Q: The target is a nuclear transport factor 2 family protein from Actinomycetes: MPAHGGFAPAPEDVEEVLAWFARYDALAVARDIEAMADQAMFPVNEVTDGQAETCDRERFVAQMTQELGGAGDIAMESARTPHFINENLVFVVTDATITAAGHSQQVRYGDLLVRCGGEWKFQTMVQGGWGES

The starting antibody Fv, with its heavy (HC) and light (LC) chains each numbered sequentially, is: VH: QVQLVQSGAEVKKPGASVKVSCKASGFNFFGYKINWMRQAPGQGLEWMGWIRILLVYPKYADKFQGRVTFTLDTSISTAYMELSRLRSDDTAVYYCARSRNFSIRLDYWGQGTLVTVSS VL: DVVMTQSPLSLPVTLGQPASISCRSSQSVLDSSGNNFLHWYLQKPGQSPQLLIYKASNRFSGVPDRFSGSGSGTDFTLKISRVEAEDVGVYYCMQSLELPYTFGQGTKLEIK

Structure prediction before any mutation:
Amino acid sequence: MPAHGGFAPAPEDVEEVLAWFARYDALAVARDIEAMADQAMFPVNEVTDGQAETCDRERFVAQMTQELGGAGDIAMESARTPHFINENLVFVVTDATITAAGHSQQVRYGDLLVRCGGEWKFQTMVQGGWGES
Amino acid sequence: QVQLVQSGAEVKKPGASVKVSCKASGFNFFGYKINWMRQAPGQGLEWMGWIRILLVYPKYADKFQGRVTFTLDTSISTAYMELSRLRSDDTAVYYCARSRNFSIRLDYWGQGTLVTVSS
Amino acid sequence: DVVMTQSPLSLPVTLGQPASISCRSSQSVLDSSGNNFLHWYLQKPGQSPQLLIYKASNRFSGVPDRFSGSGSGTDFTLKISRVEAEDVGVYYCMQSLELPYTFGQGTKLEIK
């Protein structure tokens, strides 16, 4: 239910968001850390169970360099569901299976994308529990 | 709630190895890193490294590179630290603690595991 | 490595009186967004460390408001407005801006 002005995304709006993720994933595969950072609106929020943090660009680049620089082969199968708040704000839920070092795990996380100067950028990463019981 | 429970105390001879476990509960294990620290008797705290759980990716402090290995058994939400070629100055209490990916604080700690290395 | 220097290393305090602990880093732990990556822990006798203050001035959940942190860049202070018996232990500052993460030497607080 939209909060303001009845925005209903067209198939092309959804496709644009999914294409954004495809490009971001390709940057991660290429380990192009600076280009990945260019896809964010800083400071970025990291939200989890009972906690929130902010991260500036310098910290993001340092962290991604550490995480990608030593990571082995990673396979990801994902399904992404965009939930538009309006034409400039979309929350995307990702359901993924990640395989690393012989482990396969199912994860669910969210990202808030914000349109900045005609481009989508992520601003909030929501990473929390999935199926804890 | 959030809990990290470590394996019991160990006595080892120089040259041996030790493997300490850290079992997590009460949070989504995959959203975190497990950090390892040690504290020699009467001394301060020393960071040994972390493991990023989702990627199964360890980072070691240079001082321990080549002697320490961090591993996971994600089916039981457990992290392990193995330290090899033990010396008497490796006698310490070993702690695990969690942090988030971009978070850099150690918010919950295990109870500690005393490892004694003596001939 | 970033060297964290605490003072004093031993801090005897009269019950109910204030206490203050200093932590100095060999290089700035302030990031470009204005976050100080400096945290305070208390290790009570026979226990593992527990988080008190994160990012210089934020109290962790469940930490009493008599604890406060201040400072920026290279100089930080932990204050206890009225020391209580359960505050006894060793206080550590830790920086987490640069790898390896490093701790101060510790400040042992005792009731005299």
């Amino acid at each position: 239910m939209p909060a303001h002005g009845g925005f209903a995304p067209a198939p092309e709006d959804v496709e644009e968001v999914l294409a954004w993720f495809a490009r971001y994933d390709a940057l991660a595969v290429a380990r192009d850390i600076e280009a990945m950072a260019d896809q964010a609106m800083f400071p970025v929020n990291e939200v989890t169970d009972g906690q929130a943090e902010t991260c500036d660009r310098e910290r993001f680049v340092a962290q991604m360099t550490q995480e990608l620089g030593g990571a082995g082969d990673i396979a990801m199968e994902s399904a992404r569901t965009p939930h538009f708040i309006n034409e400039n704000l979309v929350f995307v839920v990702t359901d993924a299976t990640i395989t690393a070092a012989g482990h396969s795990q199912q994860v669910r996380y969210g990202d808030l994308l914000v349109r900045c100067g005609g481009e989508w950028k992520f601003q909030t990463m929501v990473q929390g529990g999935w199926g804890e019981s | 709630q959030v809990q990290l429970v470590q394996s019991g105390a160990e006595v080892k001879k120089p040259g041996a190895s030790v493997k300490v476990s850290c079992k997590a509960s009460g949070f989504n294990f995959f959203g975190y890193k497990i950090n390892w620290m040690r504290q020699a008797p009467g001394q301060g705290l020393e960071w040994m490294g972390w493991i990023r759980i989702l990627l199964v990716y360890p980072k070691y402090a240079d001082k321990f590179q080549g002697r320490v290995t961090f591993t996971l058994d994600t089916s039981i939400s457990t992290a392990y630290m193995e330290l090899s070629r033990l010396r008497s100055d490796d006698t310490a209490v070993y702690y695990c603690a969690r942090s988030r990916n971009f978070s850099i604080r150690l918010d919950y700690w295990g109870q500690g595991t005393l490892v004694t290395v003596s001939s | 490595d970033v060297v964290m220097t605490q003072s004093p290393l031993s801090l005897p305090v009269t019950l109910g009186q204030p206490a203050s602990i200093s932590c100095r880093s060999s290089q700035s732990v302030l990031d470009s967004s204005g976050n100080n990556f400096l945290h305070w822990y208390l290790q009570k006798p026979g226990q593992s460390p527990q988080l008190l203050i994160y990012k210089a001035s934020n109290r962790f959940s469940g930490v009493p408001d008599r604890f406060s942190g201040s400072g920026s860049g290279t100089d930080f202070t932990l204050k206890i407005s009225r020391v209580e018996a359960e505050d006894v232990g060793v206080y550590y500052c830790m920086q987490s801006l640069e790898l390896p993460y490093t701790f101060g030497q510790g400040t042992k607080l005792e009731i005299k």

A: All structures and binding effects here are computed, not measured.

Q: Would the HC I104Y variant be a stronger or a weaker candidate for binding the target?

A: Stronger, by prediction, so it becomes the current lead. In CDR-H3, the tyrosine hydrogen-bonds to target Q63, which an isoleucine side chain cannot do. That may help, though the starting design's placement on the target is too uncertain for a comparison of contacts.

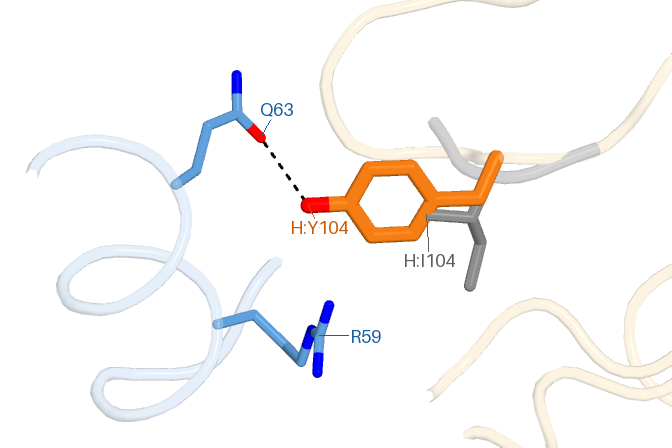
HC I104Y is shown with the old side chain in gray, the new one in orange, and target R59 and Q63 in blue. In every panel, a dashed line is a polar contact in that particular model; the discussion ignores those that don't recur across predictions.

Q: Would the antibody bind better or worse after adding LC N35Y?

A: Better, the predictions say, and the mutation stays. The CDR-L1 asparagine only grazes target T54, whereas tyrosine hydrogen-bonds to that residue's backbone and rests against target E53. Its longer reach plausibly helps, but the antibody also shifts position and trades contacts elsewhere, so the benefit may not all be local.

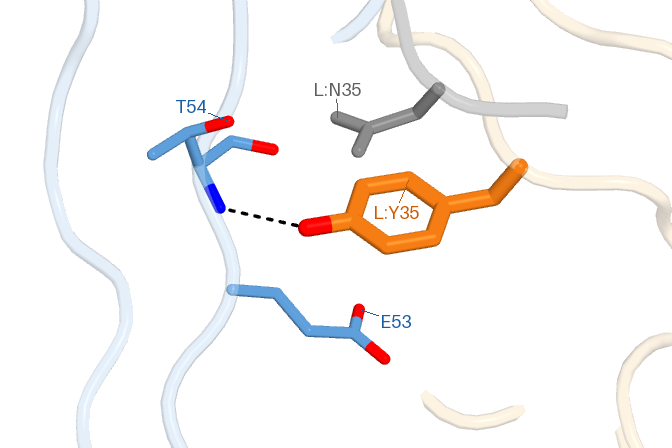
LC N35Y is shown beside target E53 and T54.

Q: If we swap in HC F30V, does the antibody hold onto the target any differently?

A: Yes, it is expected to hold on better, making this the current lead. Both side chains touch target Q105 from CDR-H1, and with valine present, framework residue HC T74 reaches it too. The smaller residue may let the surfaces settle closer together.

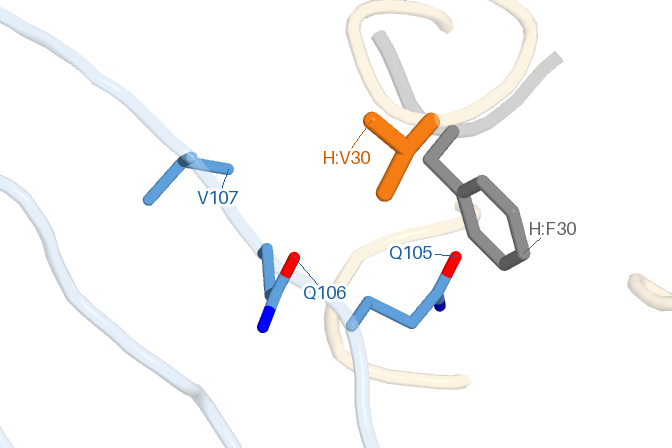
HC F30V is shown with target Q105, Q106 and V107.

Q: HC Y57R: keep or toss, binding-wise?

A: Toss; predicted binding worsens sharply. This CDR-H2 tyrosine lies against target E67, G70 and A71 and hydrogen-bonds to the G70 backbone. Arginine bonds to the backbone of target G69 instead, gives up the packing and brings its positive charge near target R31. Lost packing and repulsion probably both contribute.

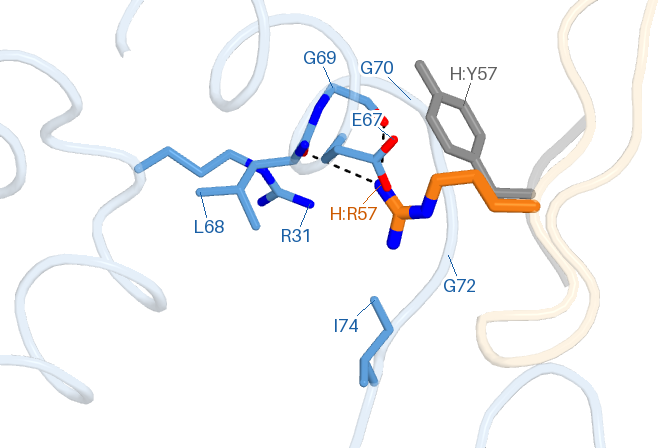
HC Y57R is shown with target residues including R31, E67, G69 and G70.

Q: Would HC Y57H make a stronger or a weaker candidate?

A: Weaker, it seems from the modelling, so tyrosine stays. Histidine still lies against target E67, G70 and A71, but its hydrogen bond moves to the G69 backbone. As with arginine, HC R52 and LC S32 lose their bonds to the target backbone. A ring appears to do part of the job, with tyrosine's length giving the better fit.

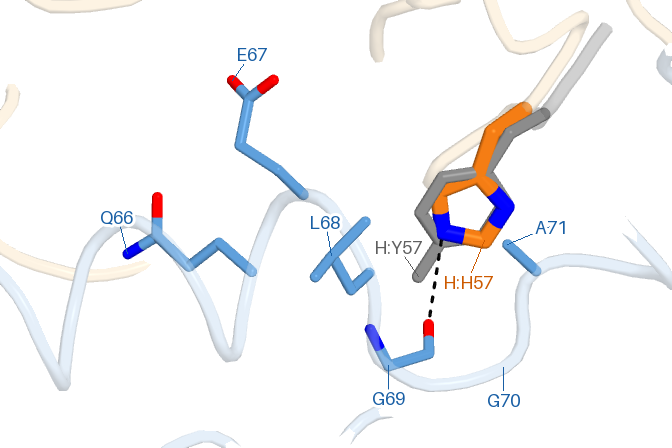
HC Y57H is shown along target Q66 through A71.

Q: Would binding be better or worse after HC L55I?

A: Neither; it is predicted to be similar, and the current lead keeps leucine. Either CDR-H2 side chain touches target I74, as suits two hydrophobic residues of equal size. A new contact between HC N101 and target W130 brings no evident advantage.

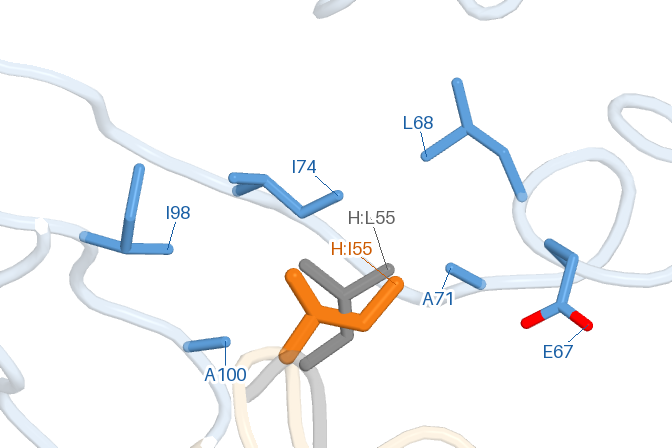
HC L55I is shown with target residues including L68, A71 and I74.

Q: Does swapping in LC F37Q change the antibody's hold?

A: Yes, the computed hold improves, and the mutation is carried forward. The CDR-L1 phenylalanine leans on target R59, while glutamine makes no lasting target contact. LC D31 also stops packing against that arginine, but the HC F102 backbone gains a hydrogen bond to target E67. The benefit may be indirect, with removal of the ring letting neighboring loops sit more favorably.

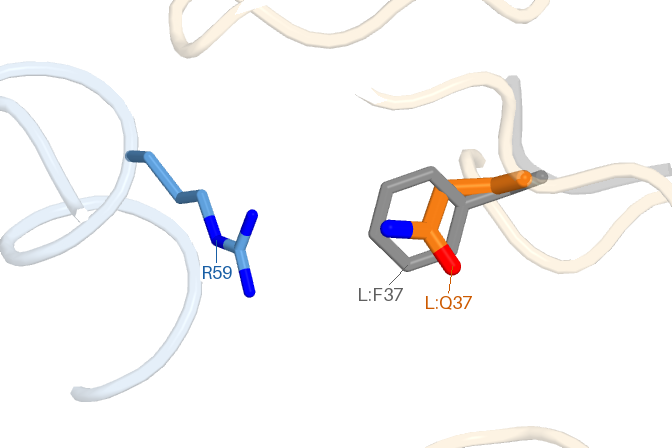
LC F37Q is shown beside target R59.

Q: Keep or toss HC L55W?

A: Toss; modelled binding is far worse. In the current lead, leucine nestles among target L68, A71 and I74. Tryptophan loses the alanine contact, and HC Y104 no longer packs against target Q63, although LC Y101 gains a hydrogen bond to target Q66. Since isoleucine is tolerated, this hydrophobic patch probably has room for only a medium-sized side chain.

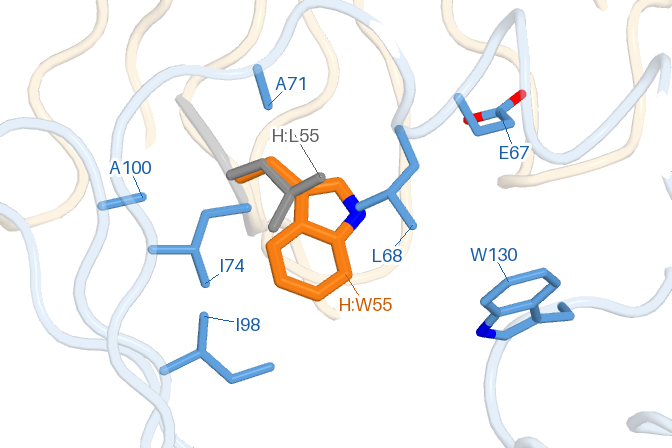
HC L55W is shown with target residues including L68, A71, I74 and I98.

Q: Is HC K33N a stronger or a weaker candidate?

A: Weaker, by prediction, so it is set aside. The CDR-H1 lysine lies against target E67 and forms a salt bridge with it. Shorter, neutral asparagine keeps no consistent target contact, and HC R52 and HC F102 lose hydrogen bonds to the same glutamate. Lysine may help position it for its other partners.

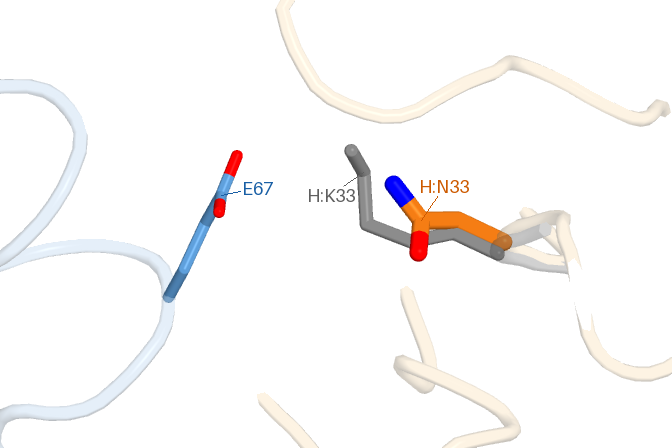
HC K33N is shown beside target E67.

Q: Would the antibody bind better or worse after HC F102N?

A: Worse, according to the modelling, so phenylalanine remains. From CDR-H3 it packs against target Q63, M64, E67 and W130, and its backbone hydrogen-bonds to that glutamate. Asparagine merely brushes target E46, R59 and Q63. A small polar group presumably cannot replace a broad nonpolar ring beside methionine and tryptophan.

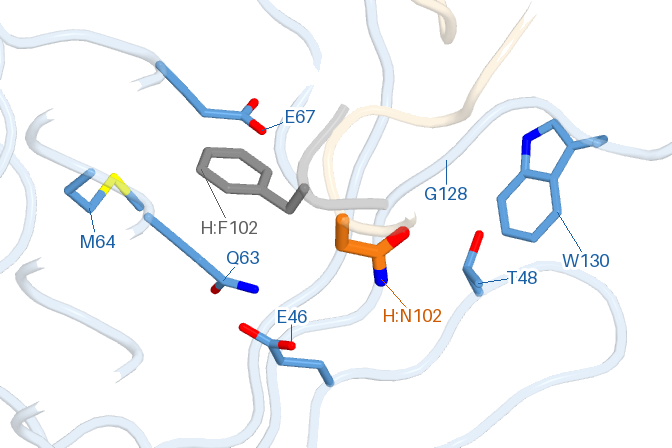
HC F102N is shown with target residues including Q63, M64, E67 and W130.

Q: With HC R52N swapped in, does it hold on any differently?

A: Not really; the expected hold is about the same, and the current lead is unchanged. The CDR-H2 arginine engages target E67 through packing, a salt bridge and a hydrogen bond to its backbone. Asparagine still hydrogen-bonds to that glutamate, while HC Y104 loses its bond there and LC Y35 gains contact with target R59. A neutral donor may suffice with HC K33 still supplying positive charge.

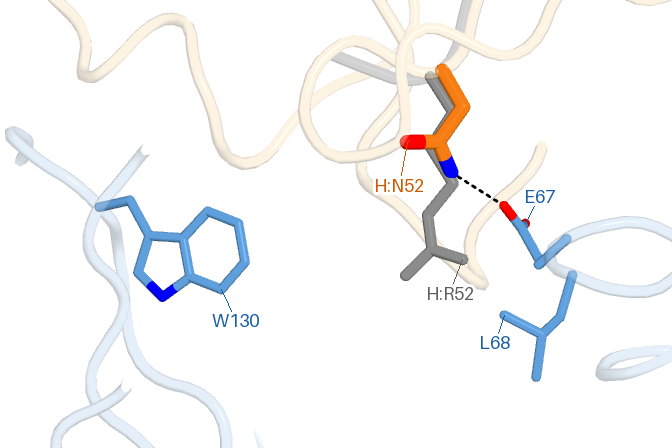
HC R52N is shown with target E67, L68 and W130.

Q: LC D31N: keep or toss?

A: Toss; predicted binding falls steeply. The CDR-L1 aspartate forms a salt bridge with target R59, which asparagine hardly contacts. The two side chains are nearly the same shape, so the missing negative charge is the likely cause. Farther away, target E67 loses its packing with HC K33 and its hydrogen bond to the HC F102 backbone.

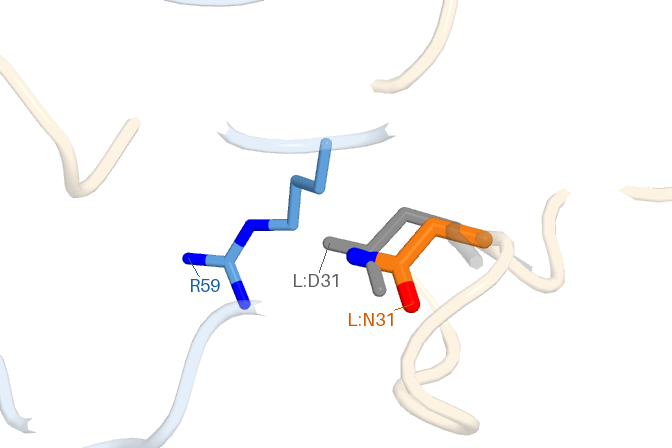
LC D31N is shown beside target R59.

Q: Would the LC S33T variant be stronger or weaker?

A: Much weaker, the predictions suggest, so serine stays. In CDR-L1 it hydrogen-bonds to both the backbone and side chain of target D56 and touches target R59. Threonine touches both residues but makes neither bond, and neighboring LC S32 loses its bond to the target R59 backbone. The extra methyl group may push the hydroxyl out of alignment.

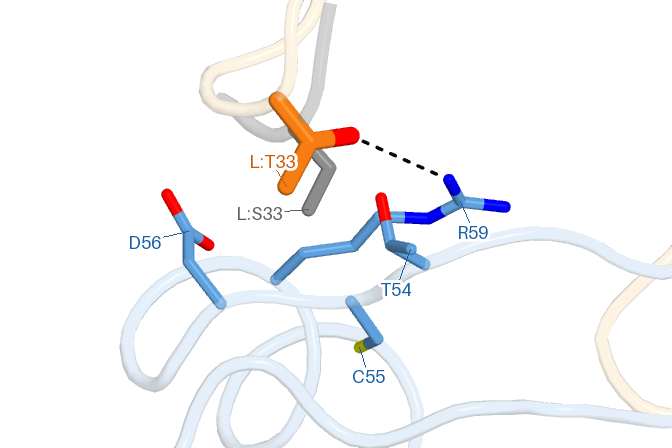
LC S33T is shown with target T54, C55, D56 and R59.

Q: Is binding better or worse after HC R105Y?

A: Better, as computed, and this variant becomes the current lead. Both CDR-H3 residues hydrogen-bond to target Q51, so that contact does not explain the difference. Elsewhere, HC R100 gains packing against target T48 and LC Y35 against target R59, while HC L55 parts from target I74. Those adjustments may add up to a better fit.

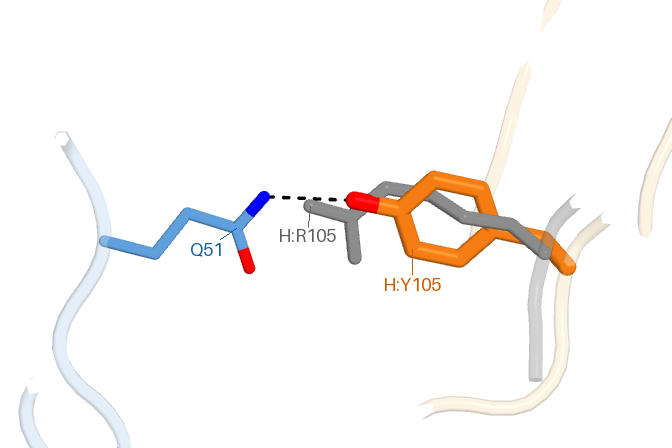
HC R105Y is shown beside target Q51.

Q: If we swap in HC Y32I, does the hold change?

A: Yes, the antibody is predicted to lose much of its hold, so the mutation is dropped. Neither CDR-H1 residue consistently touches the target, yet HC K33, Y57 and T74 lose packing against target E67, L68 and Q105, respectively. HC L55 gains some packing, but LC K55 comes near the like charge of target R59. Tyrosine may support the arrangement of the binding loops.

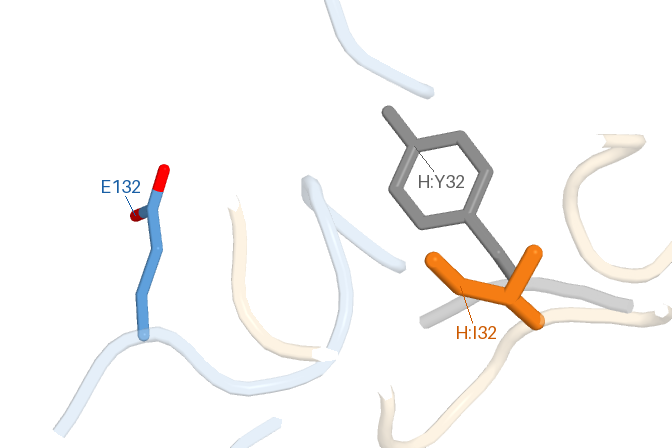
HC Y32I is shown with target E132.

Q: HC G26N: keep or toss, binding-wise?

A: Either. Modelled binding is essentially unaffected, and the current lead retains glycine. This CDR-H1 position makes no persistent target contact with either residue. Target W130 trades packing with HC N28 for packing with HC F102, and HC L55 picks up target A71 and I74, apparently to little net effect.

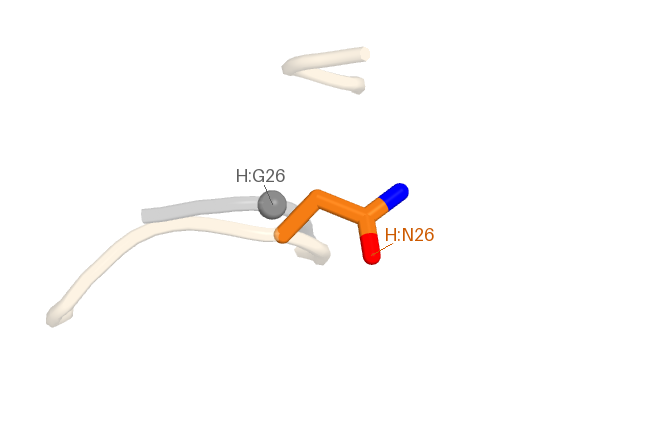
HC G26N is shown with no target residue close enough to draw.

Q: Would HC R98Y be a stronger or a weaker candidate?

A: Weaker, by prediction, so arginine stays. Neither residue has a stable target contact from this spot at the base of CDR-H3. With tyrosine, however, HC R100 loses packing against target T48 and D49, as does HC K33 against target E67, despite gains at HC L54 and L55. Arginine may help maintain the loop's shape.

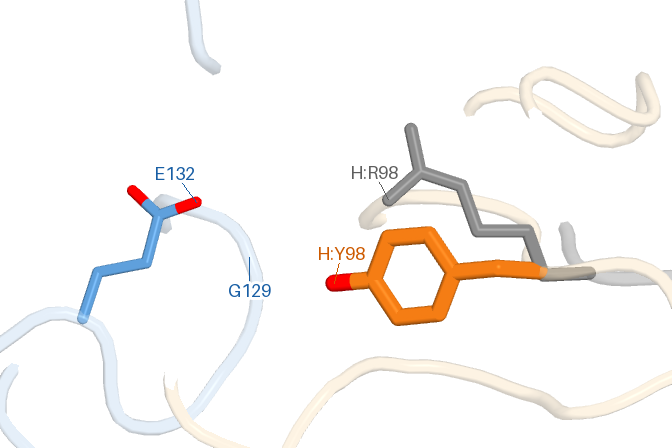
HC R98Y is shown with target G129 and E132.

Q: Which design comes out best overall?

A: The one carrying HC F30V/I104Y/R105Y and LC N35Y/F37Q. It is predicted to bind far better than the start, with a confidently modelled interface. Its sequence is: VH: QVQLVQSGAEVKKPGASVKVSCKASGFNFVGYKINWMRQAPGQGLEWMGWIRILLVYPKYADKFQGRVTFTLDTSISTAYMELSRLRSDDTAVYYCARSRNFSYYLDYWGQGTLVTVSS VL: DVVMTQSPLSLPVTLGQPASISCRSSQSVLDSSGYNQLHWYLQKPGQSPQLLIYKASNRFSGVPDRFSGSGSGTDFTLKISRVEAEDVGVYYCMQSLELPYTFGQGTKLEIK

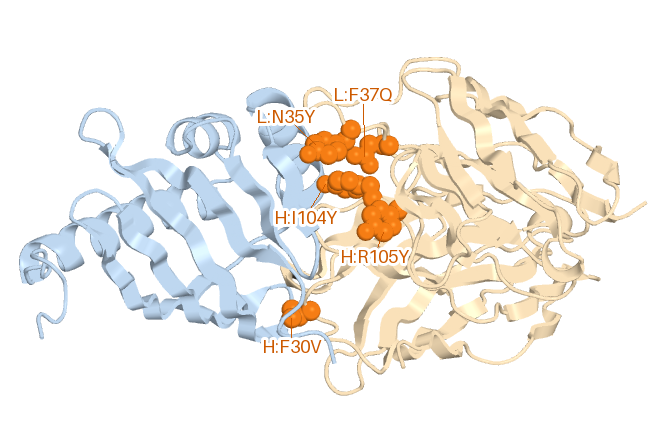
The whole complex is shown with the target in pale blue, the antibody in pale orange, and side chains that differ from the start as orange spheres.

Q: What does this target want from a binder?

A: The predictions favor charge partners for target E67 and R59, surrounded by aromatic packing. Around target E67, that means lysine at HC 33, phenylalanine at HC 102, tyrosines at HC 57 and 104, and a hydrogen-bond donor, charged or neutral, at HC 52. Along target E53 to R59, it means a negative charge at LC 31, a small hydroxyl side chain at LC 33 and tyrosine at LC 35.

They also favor tyrosine at HC 105 facing target Q51, but less bulk elsewhere: valine at HC 30, leucine or isoleucine at HC 55, and glutamine over phenylalanine at LC 37.

They argue against neutralizing HC K33 or LC D31, placing positive charge near target R31, crowding HC 55 or LC 33, or giving up the ring at HC 102. They also favor leaving HC Y32 and HC R98 in place, since both seem to support the interface without steadily touching the target.